# A nanobody against a class I SAM-dependent methyltransferase

A tyrosine on a β-strand marks this site on a class I SAM-dependent methyltransferase, with a helix to one side and charged loops nearby. All structures and changes in binding described here are computed, and none has been measured.

Target sequence: MTLGTVLYTLCRKVKPDVVIETGVASGVSSSYILCGLHENNNGVLYSIDLSWREGQSGWLVPDYLRYRWQLIMGRSSDKLPPLLGGLKTIDIFLHDSEHTYQNMLFEYQAAWTHLRPGGLLLSHNIDTNNAFPDFCESVGLKGHVLDNLGGLLKN

Starting nanobody: DVQLVESGGGLVQPGGSLRLSCAASGRTFSIPNMGWFRQAPGKAREFVVAISFDDSTYDAVSLEGRFTISRDNAKNTVYLQINSLRPEDTAVYYCASQDLRKFRRPGSPEAYAYWGQGTLVTVSS

The predicted pose of the binder on its target:
């Protein structure tokens, strides 16, 4: 089961109003999320990607899906807090940016306070360090793991 | 609720310039996404330009860069600078504020929850 298929399925089941993802690259995960939102006829995706070269994050995302998509260029440390403040509440957060302990933990902590009850914290590449299990322990909840994707449900 | 009040419209000659203002009050967000639309008599409302919460801007390609949006956060005001005015720019210009939770690409009026009453720009010799 691919990451993209999992993201699509979760979007179709959760029917989120607001999804945030960090890390876009070519836009494979973005495309699957947006396809889910398109089929739900609901929701928006905000994606944050760091690029020192202008303009090519998400080049794989089909044009017909982009109407629910706002791409934000910059570091998540600069862009994520003000976005969360403006949205106040989100339904799904996906970490897929820089896989360092410090960055992963920062993103989890920032997103968690804004996730609605029943919302999902998702993290890709959790096998690179202990940030995801440490975060789950810090909030007293048990995470779920599928391959290198971690998931934590906010109750 | 958010109230939006446009000002700065009027009669101008072709080739001139004009700056419109949109003052926001009663805001529900610290830094909203804002857009400008226009509607000529007998025509559909048309996207002009938008500015997002992070100051990124989006233009209607057909307007050839003659329309520039800017923002003064201290005054809760956005501006529309219109250069090289042409008679076909005659329209009522509307300011709009987007609900971030209902985001659509900036060109769609359905993406905007709050609208001003509009300010008339007339371009004639």
């Amino acid at each position: 089961m691919t990451l993209g298929t999992v993201l699509y399925t979760l979007c179709r089941k959760v029917k989120p109003d607001v999804v945030i993802e960090t890390g876009v690259a070519s836009g494979v995960s973005s495309s699957y999320i947006l396809c889910g939102l398109h089929e739900n006829n609901n929701g928006v995706l905000y994606s944050i990607d760091l690029s020192w070269r202008e303009g090519q994050s998400g080049w794989l995302v089909p044009d017909y899906l982009r109407y629910r998509w706002q791409l934000i260029m910059g570091r998540s440390s600069d862009k994520l807090p003000p976005l969360l403040g403006g949205l106040k509440t989100i339904d799904i957060f996906l970490h897929d940016s820089e896989h360092t302990y410090q960055n992963m933990l920062f993103e989890y902590q920032a997103a968690w306070t804004h996730l609605r009850p029943g919302g999902l914290l998702l993290s890709h590449n959790i096998d690179t360090n202990n940030a995801f299990p440490d975060f789950c322990e810090s909030v007293g909840l048990k995470g779920h793991v599928l391959d290198n994707l971690g998931g934590l449900l906010k109750n | 609720d958010v109230q939006l009040v446009e000002s700065g419209g009027g009669l101008v000659q072709p080739g001139g310039s004009l700056r419109l203002s949109c003052a926001a009050s009663g805001r529900t967000f610290s830094i909203p996404n804002m857009g400008w639309f226009r509607q000529a008599p007998g025509k559909a409302r048309e996207f002009v330009v938008a500015i997002s919460f992070d100051d990124s801007t989006y233009d209607a390609v057909s307007l050839e860069g003659r329309f520039t949006i800017s923002r003064d956060n201290a005054k809760n005001t956005v501006y529309l600078q219109i250069n090289s005015l042409r008679p076909e720019d005659t329209a009522v210009y509307y300011c709009a504020s987007q609900d971030l939770r209902k985001f659509r690409r900036p060109g769609s009026p359905e993406a905007y929850a709050y609208w001003g009453q509009g300010t008339l720009v007339t371009v004639s010799s």

Residues are numbered sequentially along each chain, without an antibody numbering scheme. Each round mutates the reference, meaning the best design so far.

At the start, the nanobody's CDR3 hydrogen-bonds to that tyrosine, target Tyr46, through the backbone of Leu100, while its Arg101 forms a salt bridge with target Asp17. Nanobody Phe29 and Phe53 lie against the helix.

## The edge of CDR3

Round 1 changes arginine 104 to phenylalanine, and the modelled interface deteriorates. Nanobody Arg104 lies near the like charge of target Arg68, so removing it might seem helpful. Yet the variant has no reliable pose, and the contacts do not explain why.

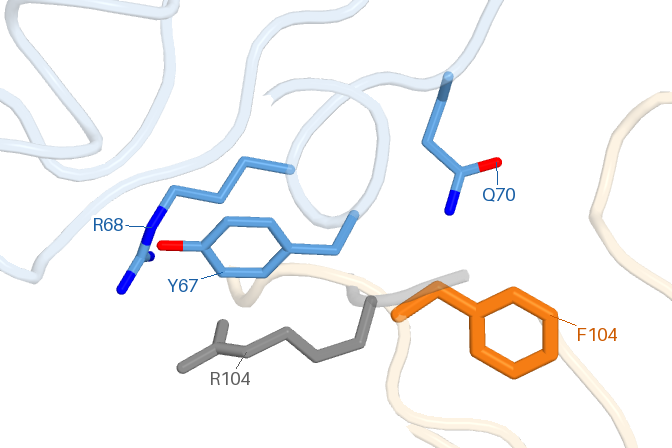
Arginine 104 to phenylalanine near target Tyr67, Arg68 and Gln70, with the old side chain gray, the new one orange and the target blue. Only one of the repeated predictions is pictured each time, with dashes for its possible hydrogen bonds; the text follows the consensus of the predictions, so the two can differ.

## CDR1 and CDR2 between strand and helix

In round 2, phenylalanine 53 to asparagine is predicted to be damaging. The ring rests on target Ile72 and Leu83, and without it the pose is uncertain. In this background, a small amide probably leaves that hydrophobic patch poorly covered.

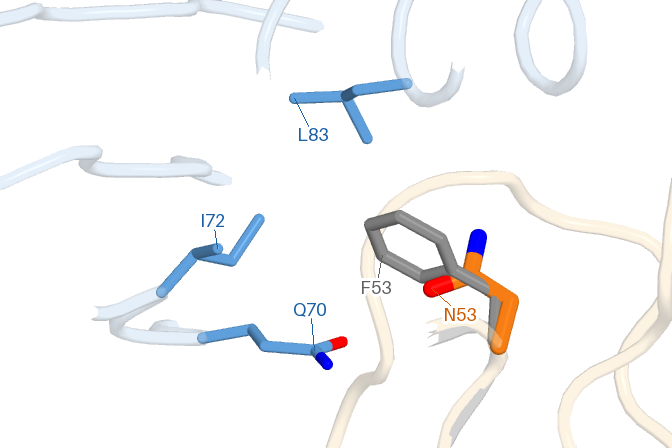
Phenylalanine 53 to asparagine, overlaid on the reference pose, with target Gln70, Ile72 and Leu83.

Round 3 combines isoleucine 31 to valine, proline 32 to serine and phenylalanine 53 to asparagine. The modelled interface improves, and this design becomes the reference. The pose shifts: where Ile31 had no stable contact, Val31 packs against target Ile72, Lys79, Pro82 and Leu83, and its backbone hydrogen-bonds to Gln70. Asn53 touches Ile72, while position 32 stays unengaged.

Nanobody Gln98 gains a hydrogen bond to target Gln70, but Arg101 loses its salt bridge. Val31 may be taking over the patch that Phe53 covered, although no single mutation can be credited.

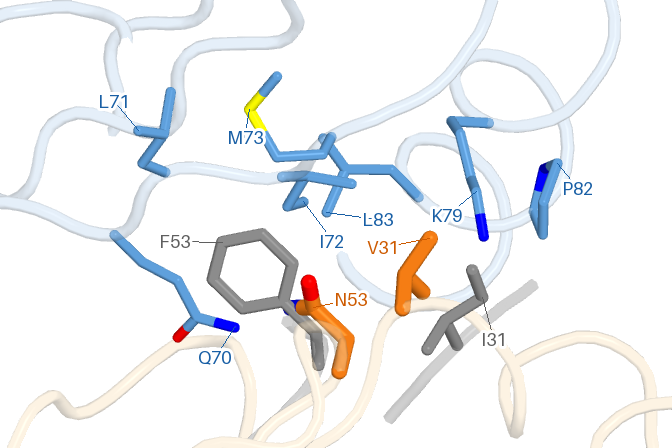
Phenylalanine 53 to asparagine and isoleucine 31 to valine, with the old binder overlaid on the new pose, near target Gln70, Ile72, Pro82 and Leu83.

## The tip of CDR3 and surrounding positions

Arginine 101 to methionine, in round 4, is predicted to be severely damaging. Arg101 hydrogen-bonds to the backbone of target Leu87 and Thr89, at the end of the helix. Methionine is long but has no side-chain donor, which may be why no convincing pose emerges.

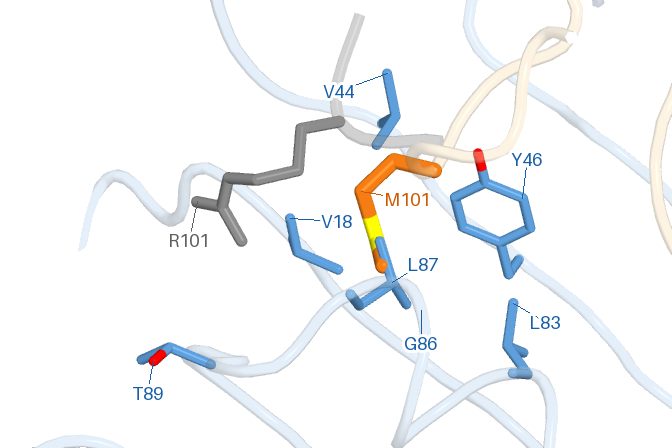
Arginine 101 to methionine, overlaid on the reference pose, with target Val18, Leu87 and Thr89.

With leucine 100 to valine in round 5, the modelled interface deteriorates sharply and the pose is unresolved. Besides its backbone hydrogen bond, Leu100 packs against target Tyr46, Gly86 and Leu87. Glycine leaves room for a side chain to approach the helix closely, and valine may fit that space poorly.

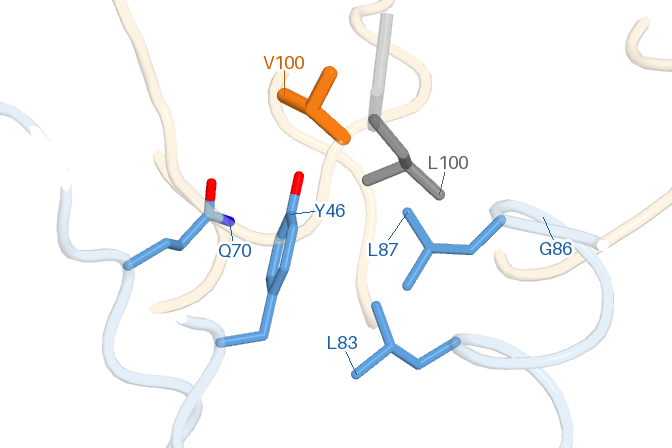
Leucine 100 to valine, overlaid on the reference pose, with target Tyr46, Gly86 and Leu87.

Round 6 brings arginine 27 to aspartate, valine 31 to methionine and arginine 101 to isoleucine, together predicted to be highly damaging. Arg27 only grazes target Pro82, but the other mutations lengthen a packed side chain and remove the donor to the helix end. Without a dependable pose, their effects cannot be separated.

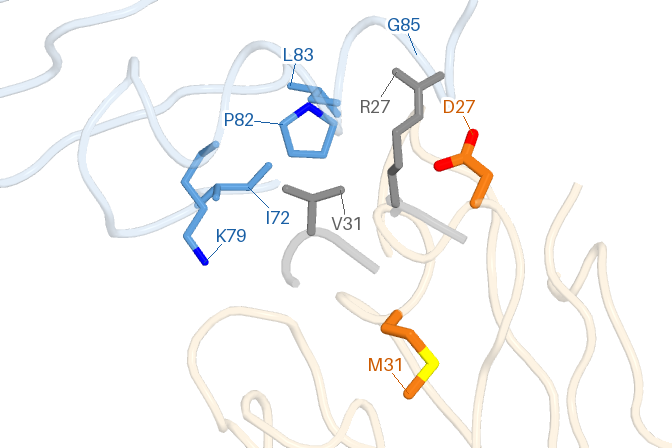
Valine 31 to methionine and arginine 27 to aspartate, overlaid on the reference pose, with target Ile72, Lys79, Pro82 and Leu83.

In round 7, leucine 100 to glutamate makes the modelled interface deteriorate greatly. No firm pose is found, plausibly because a carboxylate is costly to bury against target Tyr46 and Leu87.

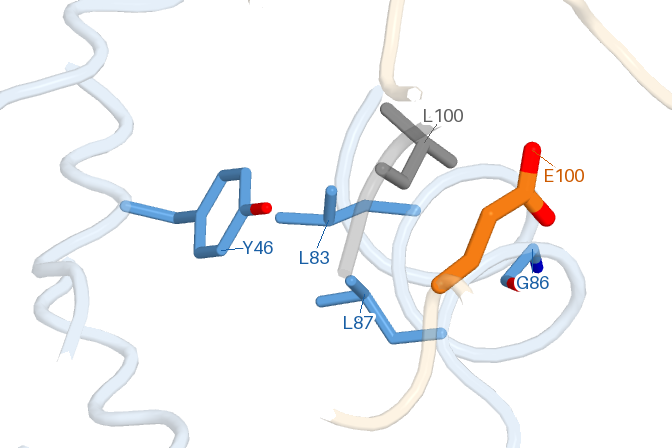
Leucine 100 to glutamate beside target Tyr46, Gly86 and Leu87.

Proline 109 to glutamate, in round 8, is predicted to be tolerated, with essentially no change. Neither residue makes a lasting contact with the target, and the reference keeps its proline.

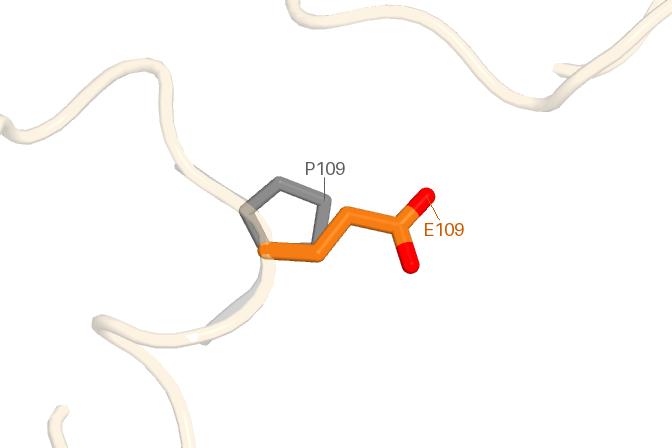
Proline 109 to glutamate, with no target residue near enough to draw.

Round 9 joins valine 31 to glutamate, glutamine 98 to isoleucine and arginine 101 to asparagine. The modelled interface deteriorates badly, and the nanobody cannot be placed reliably. The set puts charge on a hydrophobic patch, removes an amide that bonds to target Gln70 and shortens the reach toward Leu87 and Thr89. Any of these could contribute.

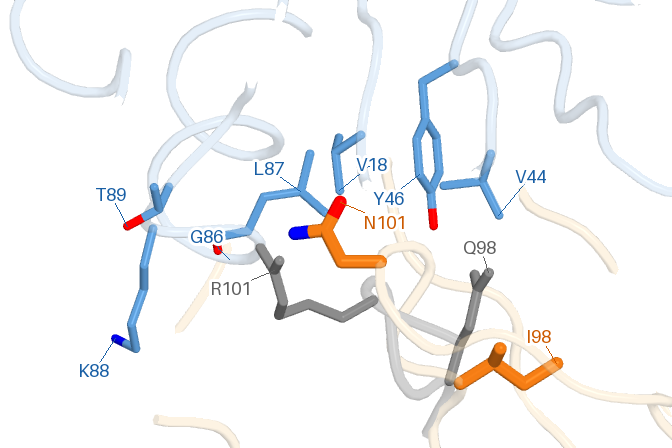
Arginine 101 to asparagine and glutamine 98 to isoleucine, overlaid on the reference pose, with target Tyr46, Leu87 and Thr89.

Round 10 tests leucine 100 to glutamine, which is predicted to be very damaging. Even this neutral amide leaves the pose in doubt, so charge alone is unlikely to explain the glutamate result.

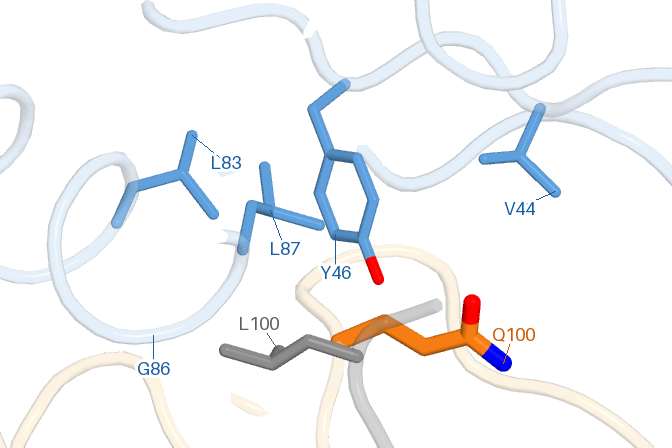
Leucine 100 to glutamine, overlaid on the reference pose, with target Tyr46, Gly86 and Leu87.

After leucine 100 to isoleucine in round 11, the modelled interface deteriorates steeply, again without a settled pose. Isoleucine matches leucine in size and hydrophobicity but, like valine, branches next to the backbone. The space between target Tyr46 and the helix therefore appears to select for shape as well.

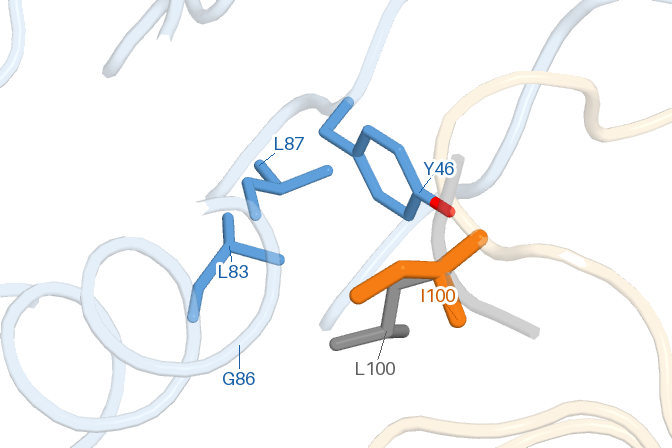
Leucine 100 to isoleucine beside target Tyr46, Gly86 and Leu87.

Round 12 introduces asparagine 53 to methionine, glutamine 98 to leucine and arginine 101 to tyrosine, a set predicted to be strongly damaging. It alters the contact with target Ile72 and replaces side chains that bond to Gln70 and the helix end. No trustworthy pose shows which matters most.

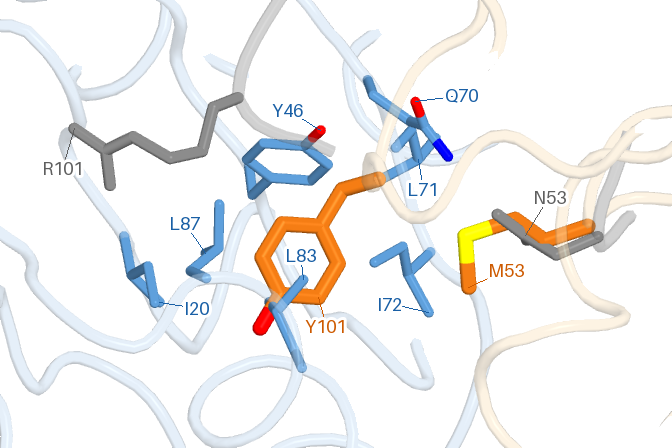
Arginine 101 to tyrosine and asparagine 53 to methionine, overlaid on the reference pose, with target Tyr46, Gln70, Ile72 and Leu87.

In round 13, threonine 28 to methionine accompanies leucine 100 to asparagine and arginine 101 to leucine. The modelled interface deteriorates drastically, leaving no clear pose. Thr28 merely brushes target Pro82 and Gly86, so the changes at 100 and 101, both already sensitive alone, are the likelier causes.

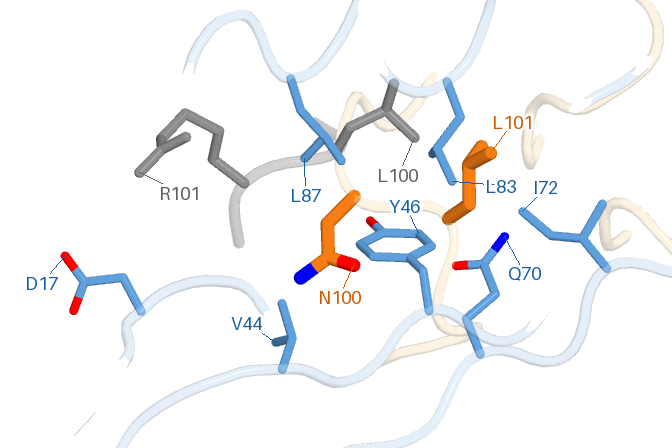
Arginine 101 to leucine and leucine 100 to asparagine, overlaid on the reference pose, with target Asp17, Tyr46 and Leu87.

## CDR3 along the target's loops

Phenylalanine 103 to proline, in round 14, is predicted to be highly advantageous and is carried forward. The phenyl ring lies against target Val44, Tyr67, Arg68 and Gln70, whereas proline retains just Val44 and Tyr67.

Elsewhere, nanobody Arg101 regains its salt bridge with Asp17, and Asn53 trades packing on Ile72 for hydrogen bonds to Gln70 and the Leu71 backbone. Val31 loses touch with Lys79 and Pro82. A compact, rigid proline may let the loops seat better and free space around target Gln70.

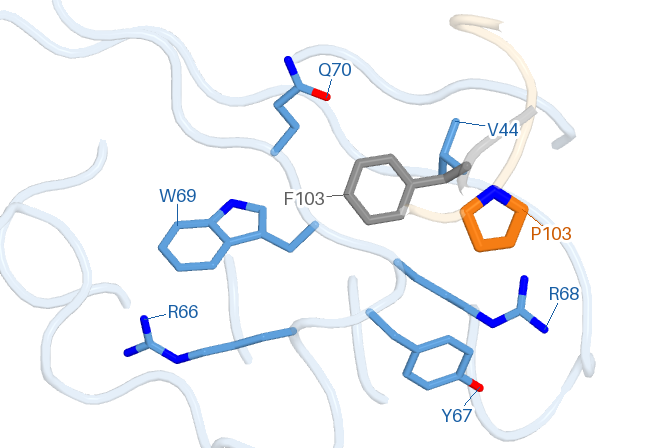
Phenylalanine 103 to proline among target Val44, Tyr67, Arg68 and Gln70.

In round 15, arginine 101 to lysine causes the modelled interface to deteriorate. Lysine still bonds to the backbone of target Leu87 and Thr89 and packs against Val18 and Leu87, but the Asp17 salt bridge disappears. Nanobody Val31 and Asn53 also lose their hydrogen bonds to Gln70, though Asn33 gains one. Arginine's broad guanidinium group seems better able to serve both the acid and the backbone.

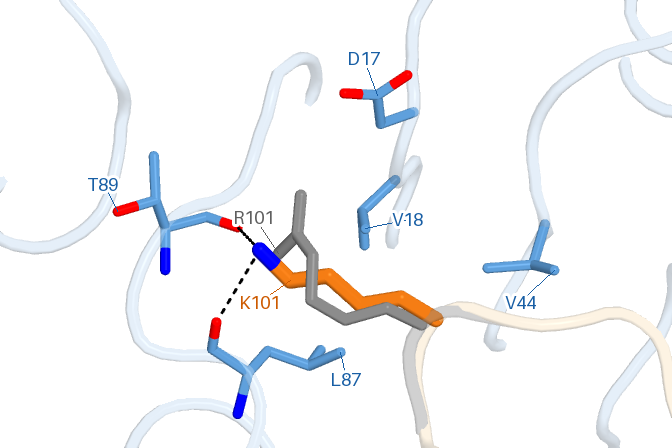
Arginine 101 to lysine near target Asp17, Val18, Leu87 and Thr89.

Round 16 combines serine 30 to arginine, arginine 104 to leucine and arginine 105 to tyrosine, and is predicted to be severely damaging. Arg30 brings like charge near target Lys79, which serine only skims. Leu104 loses arginine's hydrogen bonds to the backbone of target Tyr67 and Trp69, while position 105 stays in marginal contact with Tyr67. Val31 and Asn53 again lose their bonds to Gln70. Repulsion may contribute, but no mutation is isolated.

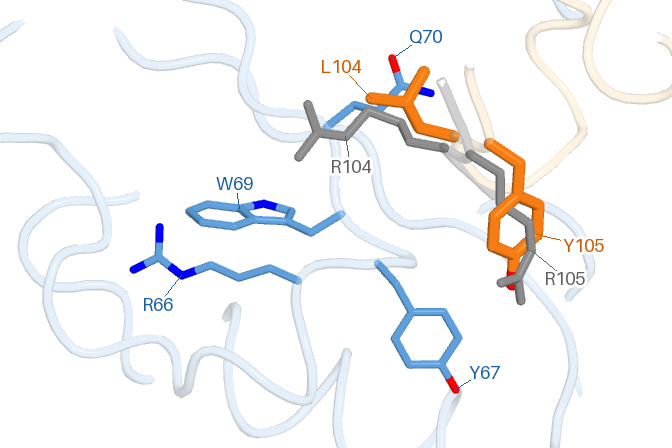
Arginine 104 to leucine and arginine 105 to tyrosine near target Arg66, Tyr67, Trp69 and Gln70.

Round 17 returns to arginine 104 to phenylalanine. The modelled interface improves, and the mutation is kept. Phe104 gives up the bonds to target Tyr67 and Trp69 and only brushes Tyr67, while Val31 regains Pro82 and Asn53 and Pro103 shed some packing. These contacts do not explain the gain, but the contrast with round 1 shows that the predicted effect depends on the surrounding sequence.

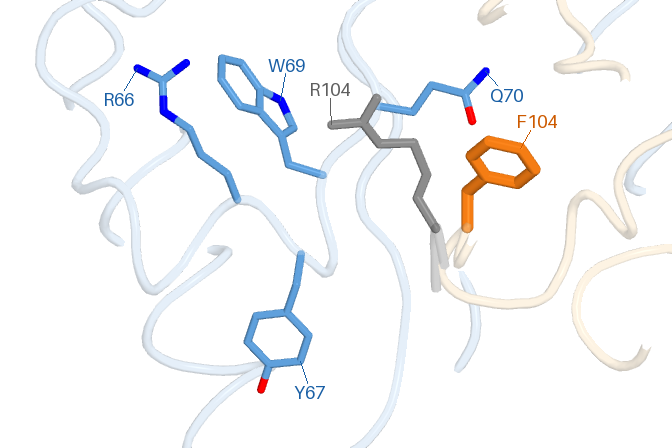
Arginine 104 to phenylalanine near target Arg66, Tyr67, Trp69 and Gln70.

## The whole interface

The best design is that of round 17, carrying Val31, Ser32, Asn53, Pro103 and Phe104. Its modelled interface is confidently placed and greatly improved over the start.

Final nanobody: DVQLVESGGGLVQPGGSLRLSCAASGRTFSVSNMGWFRQAPGKAREFVVAISNDDSTYDAVSLEGRFTISRDNAKNTVYLQINSLRPEDTAVYYCASQDLRKPFRPGSPEAYAYWGQGTLVTVSS

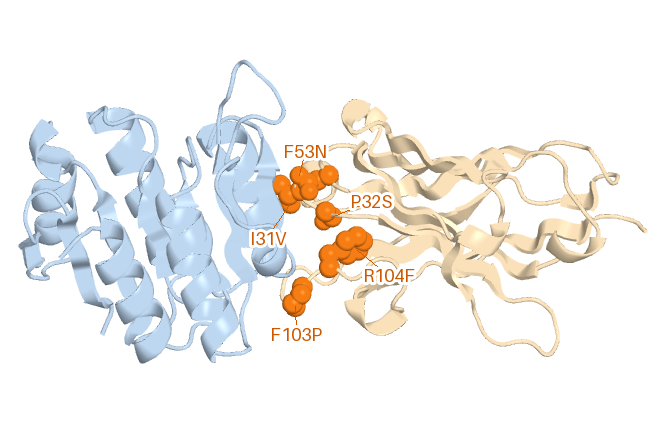
The final complex, with the target pale blue, the nanobody pale orange and side chains that differ from the start as orange spheres.

The predictions favor leucine at nanobody position 100, fitted against target Tyr46, Gly86 and Leu87, and arginine at 101, linking Asp17 to the backbone of Leu87 and Thr89. The best design also covers the target's Ile72, Pro82 and Leu83 with a small hydrophobic valine at 31. Its Asn53 and Gln98 supply amides that bond to target Gln70, although their individual benefit is not established. Proline is favored at 103, against target Val44 and Arg68, and phenylalanine at 104 is favored only in the later background.

The predictions argue against polar or β-branched residues at 100 and against replacing Arg101, even with lysine. More tentatively, they disfavor a longer or charged side chain at 31 and positive charge near target Lys79.